The target is the putative ferrous iron transport protein A from Bdellovibrio.

Target sequence: MNLHDMTIKSGQSVEITGFAGEDVLRERLHEMGLRVGSIITILGKAPFGGPLLIRFNTSFLALRKEEASCALVMLK

Starting nanobody (VHH), numbered sequentially along the chain: QLQLVESGGGLVQAGGSLRLSCTASGSNELMGWFRQGPGKEREFVAYISSSSGSTYYADSVKGRFTISRDNAKNTLYLQMNSLKSEDTAVYYCAAVPSFDDNSFVWGKGTRVTVSS

Here is the predicted structure of the unmutated complex.
Amino acid sequence: MNLHDMTIKSGQSVEITGFAGEDVLRERLHEMGLRVGSIITILGKAPFGGPLLIRFNTSFLALRKEEASCALVMLK
Amino acid sequence: QLQLVESGGGLVQAGGSLRLSCTASGSNELMGWFRQGPGKEREFVAYISSSSGSTYYADSVKGRFTISRDNAKNTLYLQMNSLKSEDTAVYYCAAVPSFDDNSFVWGKGTRVTVSS
């Protein structure tokens, strides 16, 4: 299950279990510090494919559909 | 570099209203408001997407706060109604400069104090 397709509630925590998709997009996620085992908190997503806002460590990040689709996750 | 300047903070009684403004010096893909209350971590309040105009609100402010944007002035607003003591915080304007960026640029913040 990837982060874009997951049914999301604000405040939900998920764990990254893997990465998939284009090398460039995976590299971008890694540059943000995201790794297998990273715990992220979902802040919200505007309708119609709007950016997904997350908290990771002390940072806030905006992930677009293409980026979020590359992060494989499970609910915590 | 994208710069953000907030204004409109102040002291207000519970039940009152304030409007915050934030002027951006350049293009951006996303603007929003965050806040940090005394002794708390910075938390999300609301955002507006530049591309779609879609908005999203934290549950704690839904129905009371309205985010909006004046594209001609490159200015973000937060209308805060029915203020509660729990809304006391430094409010930060934030923006993502382009669709290639994932991180926010931050303003210096404007203080809002809600007294009972």

All structures and binding outcomes here are predictions, with no affinity measurements behind them.

The first design makes the changes V96W/D100Y in the nanobody and is much less likely to bind than the start, by the model. Originally, binder V96 only grazes target A62 and R64, and binder D100 only grazes target R28. With the two aromatic residues, the nanobody has no reliable placement on the target. The rings may be too bulky here, but the effects of the two changes cannot be separated. The starting sequence remains the working design.

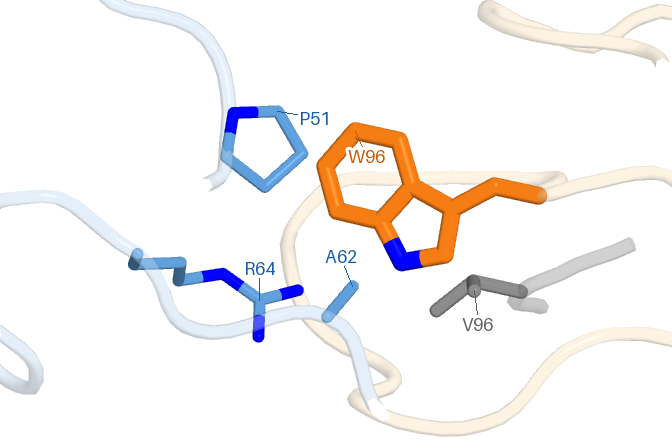
V96W near target P51, A62 and R64, with the old side chain in gray, the new one in orange and target residues in blue. In every panel, a dashed line is a polar contact in that particular model; the text counts only contacts that most of the models share.

With D101I/F104I, predicted binding becomes far less likely. In the working design, binder D101 has a backbone hydrogen bond with target R64, and binder F104 lies against target L53, F60 and L61. The variant's pose is uncertain. Isoleucine is hydrophobic but cannot reproduce the flat ring at 104, and its branching could alter the loop at 101, so either change may contribute.

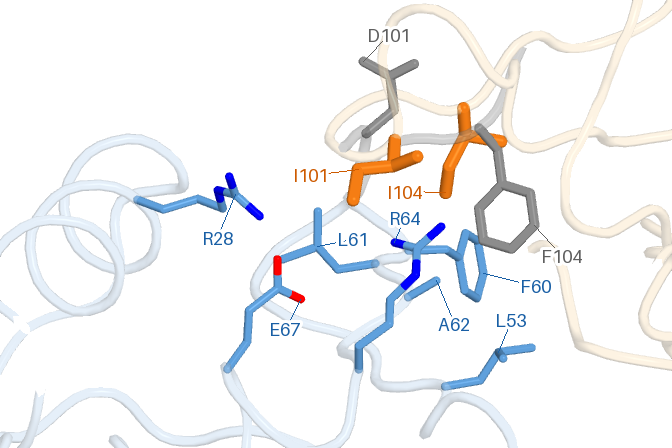
D101I/F104I laid onto the earlier pose, with target L53, F60, L61 and R64.

F99E/D101W is also much less likely to bind, according to the model. Before the changes, binder F99 makes only slight contact with target R28 and R64, while binder D101 has its backbone bond with R64. No dependable complex emerges afterward. The pair shifts both a negative charge and a large ring along the loop, and this design alone cannot show which shift matters.

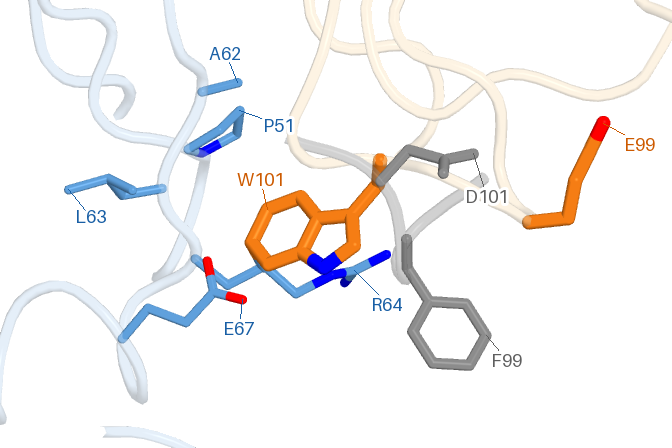
F99E/D101W beside target P51, A62, R64 and E67.

S49V/S54D makes the nanobody more likely to bind, by the model. Binder S49 has no consistent partner, whereas V49 rests on target P51. Binder S54 skims target A46, P47 and F48, whereas D54 sits against P47. A small hydrophobic side chain plausibly suits the nonpolar ring of P51, though neither change is tested alone. Elsewhere, binder F99 settles against target P51, A62 and R64, and binder S98 and D101 lose their backbone bonds with R64. This becomes the working design.

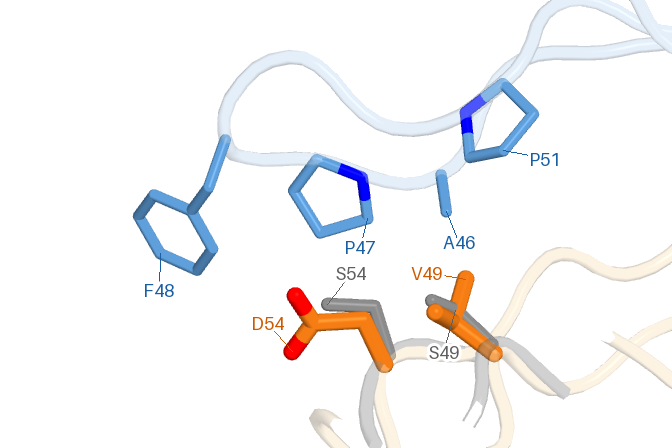
S49V/S54D at the target loop containing A46, P47, F48 and P51.

Adding F99Q/N102D leaves the nanobody far less likely to bind in the prediction. Binder F99 in the working design combines its packing with a backbone hydrogen bond to target R28. Binder N102 hydrogen bonds to target R28 and E67, touches M32, and holds the backbone of A62 through both its own backbone and its side chain. The variant cannot be placed with confidence. Aspartate lacks the amide's hydrogen bond donor and would bring a negative charge close to target E67, a plausible cost, although F99Q may also contribute.

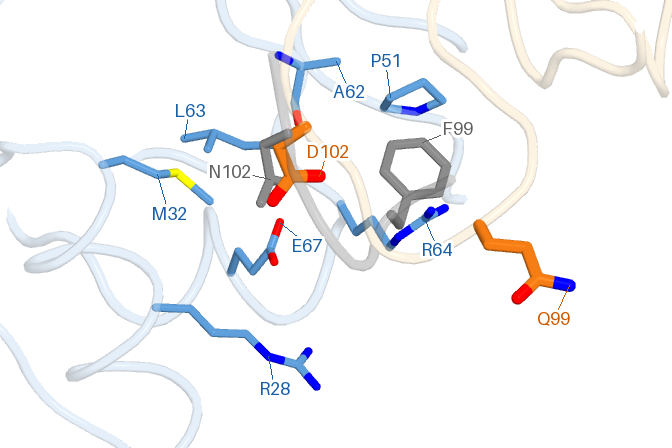
F99Q/N102D among target R28, M32, P51, A62, R64 and E67.

For V49I/D54S, the model makes binding much less likely. Binder I49 keeps the contact with target P51 and also reaches A46. Returning binder position 54 to serine gives up the contact with target P47, and binder F99 loses its backbone bond to target R28. The added packing is not enough to preserve the outcome. Isoleucine may be slightly too large for the site, or the loss at 54 may matter.

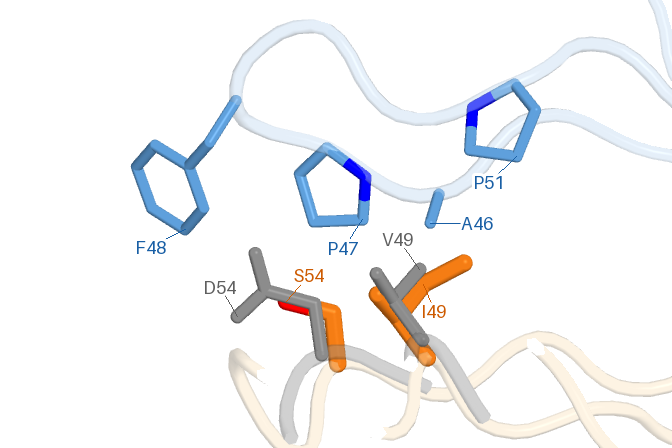
V49I/D54S next to target A46, P47, F48 and P51.

The single change Y47N gives a design that is far less likely to bind, by the model. Binder Y47 lies against target K45, A46 and L53 and hydrogen bonds to the backbone of A46 and P51. With asparagine, no trustworthy pose is found. Tyrosine offers a broad ring with a hydroxyl at its tip, and the shorter amide probably can neither fill that space nor reach the same backbone atoms.

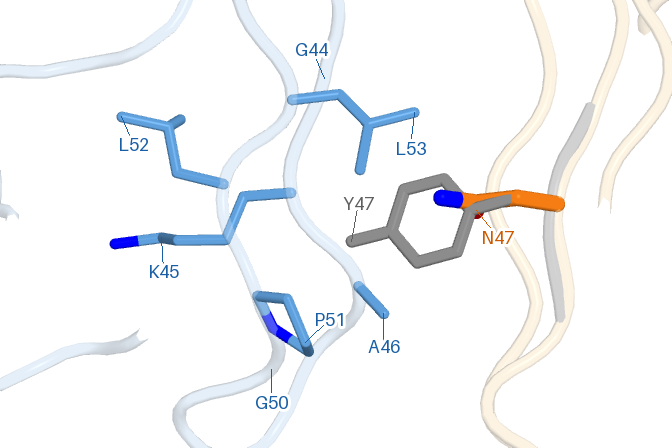
Y47N laid onto the earlier pose, with target K45, A46, P51 and L53.

Y56Q lowers the predicted likelihood of binding. The ring of binder Y56 covers target G44, K45 and A46, while glutamine packs only against G44 and adds a hydrogen bond to the backbone of K45. Binder F34 gains contact with target L53, and binder Y47 loses contact with target K45. The new hydrogen bond apparently does not repay the loss of a flat surface across this stretch.

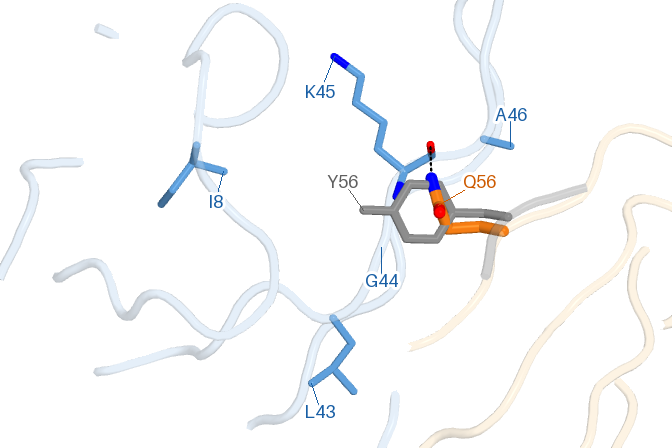
Y56Q alongside target L43, G44, K45 and A46.

The N102F design is less likely to bind than the working design, in the model's estimate. Binder F102 fits against target R28, M32, L61, L63 and E67 and keeps the backbone pairing with A62. It cannot make the asparagine's side-chain hydrogen bonds to R28, E67 and the A62 backbone. Binder F34 also picks up target L53, while binder F99 loses target A62. The site seems able to hold a ring, but its charged residues and backbone groups are probably better served by an amide.

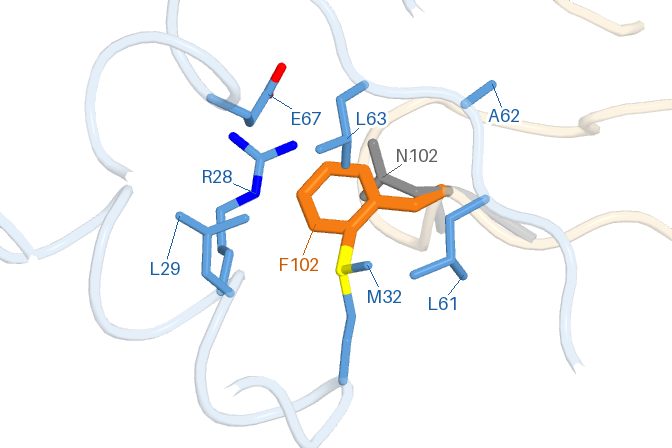
N102F surrounded by target R28, M32, L61, A62, L63 and E67.

With F104Y, the nanobody is much less likely to bind, by the model. Binder F104 sits on target L53, F60, L61 and A62, and the tyrosine variant has no reliable binding geometry. The only addition is a hydroxyl, which suggests that this hydrophobic patch lacks either the room for it or a partner to hydrogen bond with it.

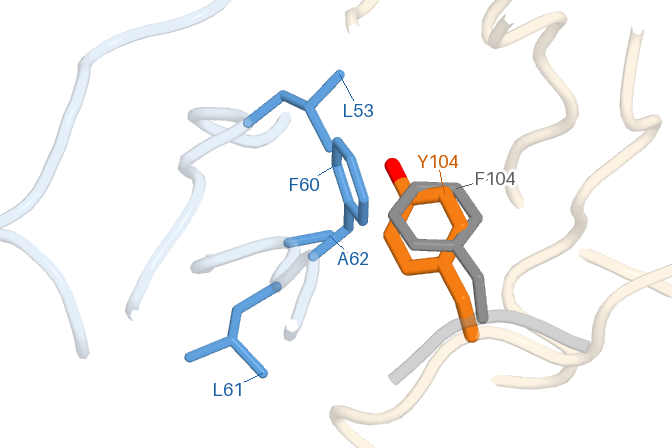
F104Y at target L53, F60, L61 and A62.

V49D/D54T sharply reduces the modelled chance of binding. Binder V49 and D54 rest on target P51 and P47 respectively, but D49 only brushes P51, and T54 only brushes A46 and P47. Binder D100 gains a backbone bond to target R28, while binder Y47 loses target K45. A carboxylate is costly to remove from water beside a nonpolar proline, which could explain the drop, though D54T may share in it.

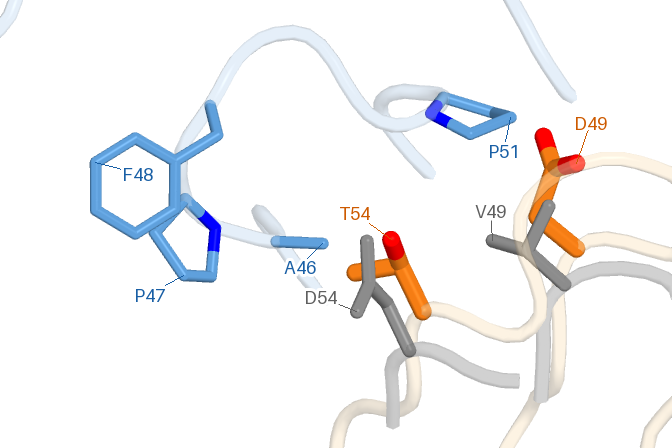
V49D/D54T facing target A46, P47, F48 and P51.

The model finds N102D/F104P far less likely to bind. These changes replace both the amide that bonds to target R28, A62 and E67 and the ring that covers the patch around target L53 and F60. No convincing pose results. Proline also restricts the binder's backbone, which could disturb the nearby pairing with target A62, but the share due to each change is unknown.

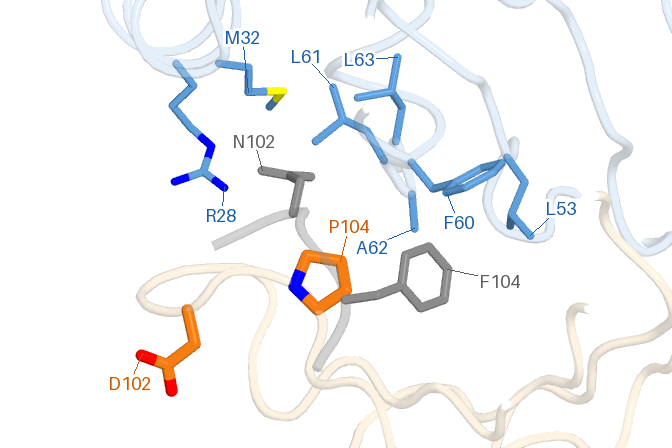
N102D/F104P laid onto the earlier pose, with target R28, M32, L53, F60 and A62.

F99E on its own is more likely to bind, by the model. Binder F99 packs against target P51, A62 and R64 and has a backbone bond to R28, whereas E99 makes only glancing contact with R28 and R64. The gains appear elsewhere: binder E29 forms a salt bridge with target R64, and binder S98 and D101 recover their backbone bonds with it. Binder F104 loses contact with target L61 and A62.

Removing the ring may free target R64 for polar partners, and an extra negative charge should suit the two nearby arginines. The result also points to D101W as the likelier problem in F99E/D101W, although that design had a different background. F99E joins S49V/S54D in the working design.

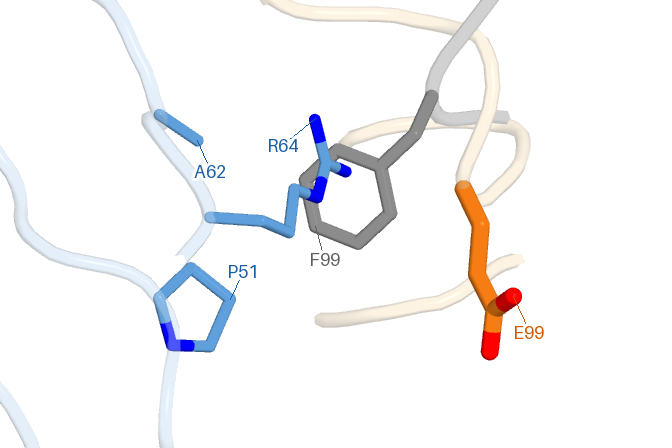
F99E near target P51, A62 and R64.

E99D makes binding less likely in the prediction. Both acids at binder position 99 only graze target R28 and R64, so the contacts do not explain the difference. Since the charge is the same, glutamate's extra length or its backbone preferences may matter.

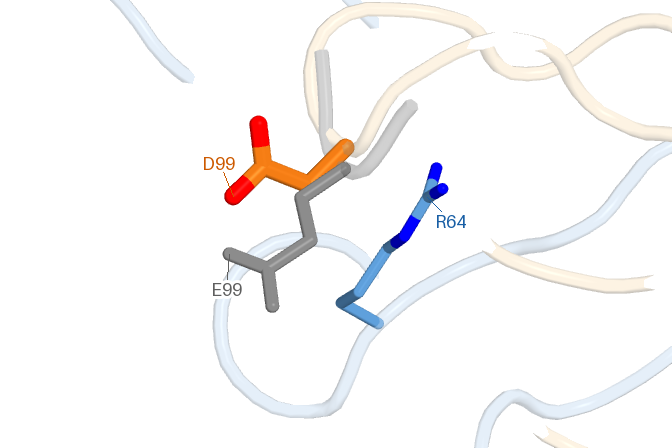
E99D beside target R64.

D54S/D100S is about as likely to bind as the working design, by the model. Binder position 54 now only skims target A46, P47 and F48, whether it is aspartate or serine. Binder S100 loses the backbone bond that D100 makes with target R28, and binder Y47 loses target K45. Neither aspartate appears essential here. This hints that position 49 drove the earlier results for paired changes at 49 and 54, though no design isolates it. The changes are not kept.

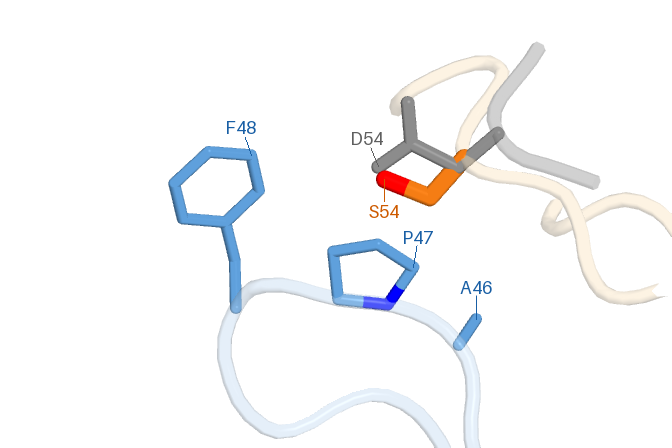
D54S with target A46, P47 and F48.

S103T leaves the predicted likelihood of binding essentially unchanged. Serine and threonine at this binder position both have only marginal contact with target F60 and L61, so the added methyl group seems to have little to act on. Binder D54 gains contact with target P47, and binder Y47 loses contact with target K45. The working design keeps S103.

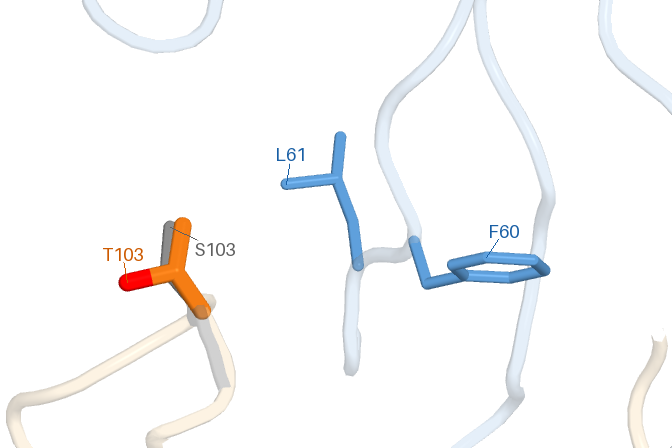
S103T next to target F60 and L61.

With E99Y/D100M, the nanobody is less likely to bind, according to the model. Binder E99 lightly touches target R28 and R64, while Y99 grazes only R64. Binder M100 stays near target R28 but lacks the backbone bond made by D100. Taking two negative charges away from a pair of arginines probably weakens the attraction between the surfaces, though the two changes are not separated.

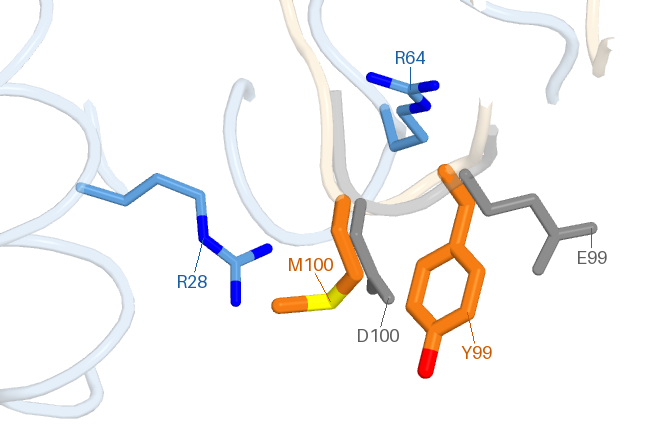
E99Y/D100M beside target R28 and R64.

D101I/N102W is much less likely to bind, by the model. In the working design, binder D101 has its backbone bond with target R64, and binder N102 links target R28, M32, A62 and E67. The variant yields no dependable pose from which to read new contacts. Two hydrophobic residues, one very large, probably fit poorly in this polar network, and either or both could be responsible.

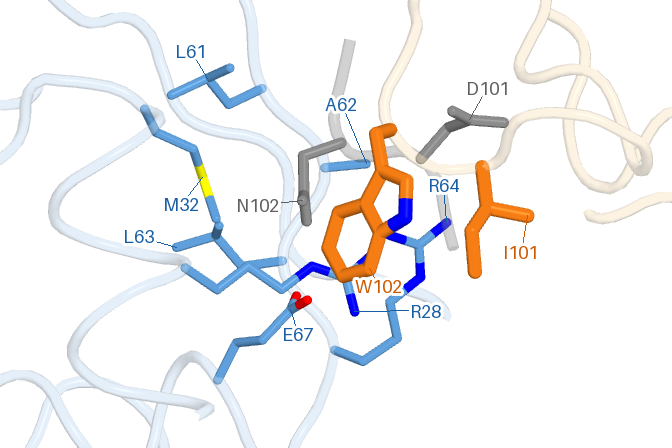
D101I/N102W laid onto the earlier pose, with target R28, M32, A62, R64 and E67.

The best design overall carries S49V/S54D/F99E and is far more likely to bind than the starting nanobody, by the model, with a confidently predicted interface.

Final sequence: QLQLVESGGGLVQAGGSLRLSCTASGSNELMGWFRQGPGKEREFVAYIVSSSGDTYYADSVKGRFTISRDNAKNTLYLQMNSLKSEDTAVYYCAAVPSEDDNSFVWGKGTRVTVSS

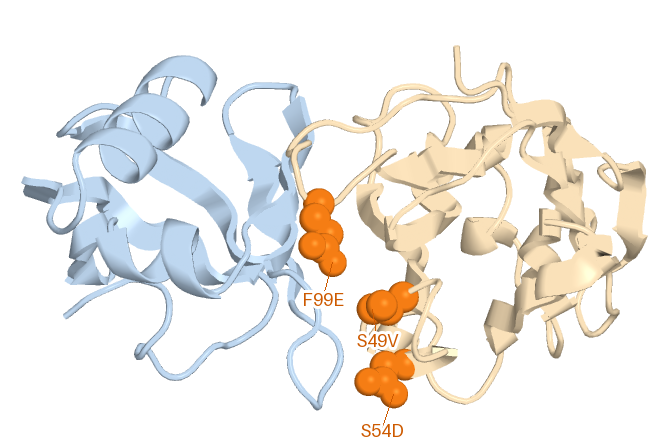
The whole final complex, with the target in pale blue, the binder in pale orange and the side chains of S49V/S54D/F99E as orange spheres.

The predictions favor a binder that covers the target's hydrophobic strands with aromatic rings. Binder F104 sits on target L53 and F60, supported by binder F34, F44 and W106, which no design varies. Along target G44 to P51, the preference is for tyrosines at binder 47 and 56, with Y47 supplying both packing and hydrogen bonds to the target backbone. Valine is the best-supported choice at binder 49, although it is only ever changed together with position 54.

Around target R28, R64 and E67, the predictions favor polar and acidic partners: asparagine at binder 102, glutamate at 99, and an arrangement that lets binder E29, S98 and D101 engage target R64. Binder positions 54, 100 and 103 appear to tolerate some small polar replacements. The changes to avoid are a hydroxyl on binder F104, an amide in place of Y47 or Y56, a ring at 102, and a ring or the shorter acid at 99. Paired changes also argue, less firmly, against a charged or larger residue at binder 49, an acid at 102, and bulky hydrophobic replacements at 96, 100 and 101.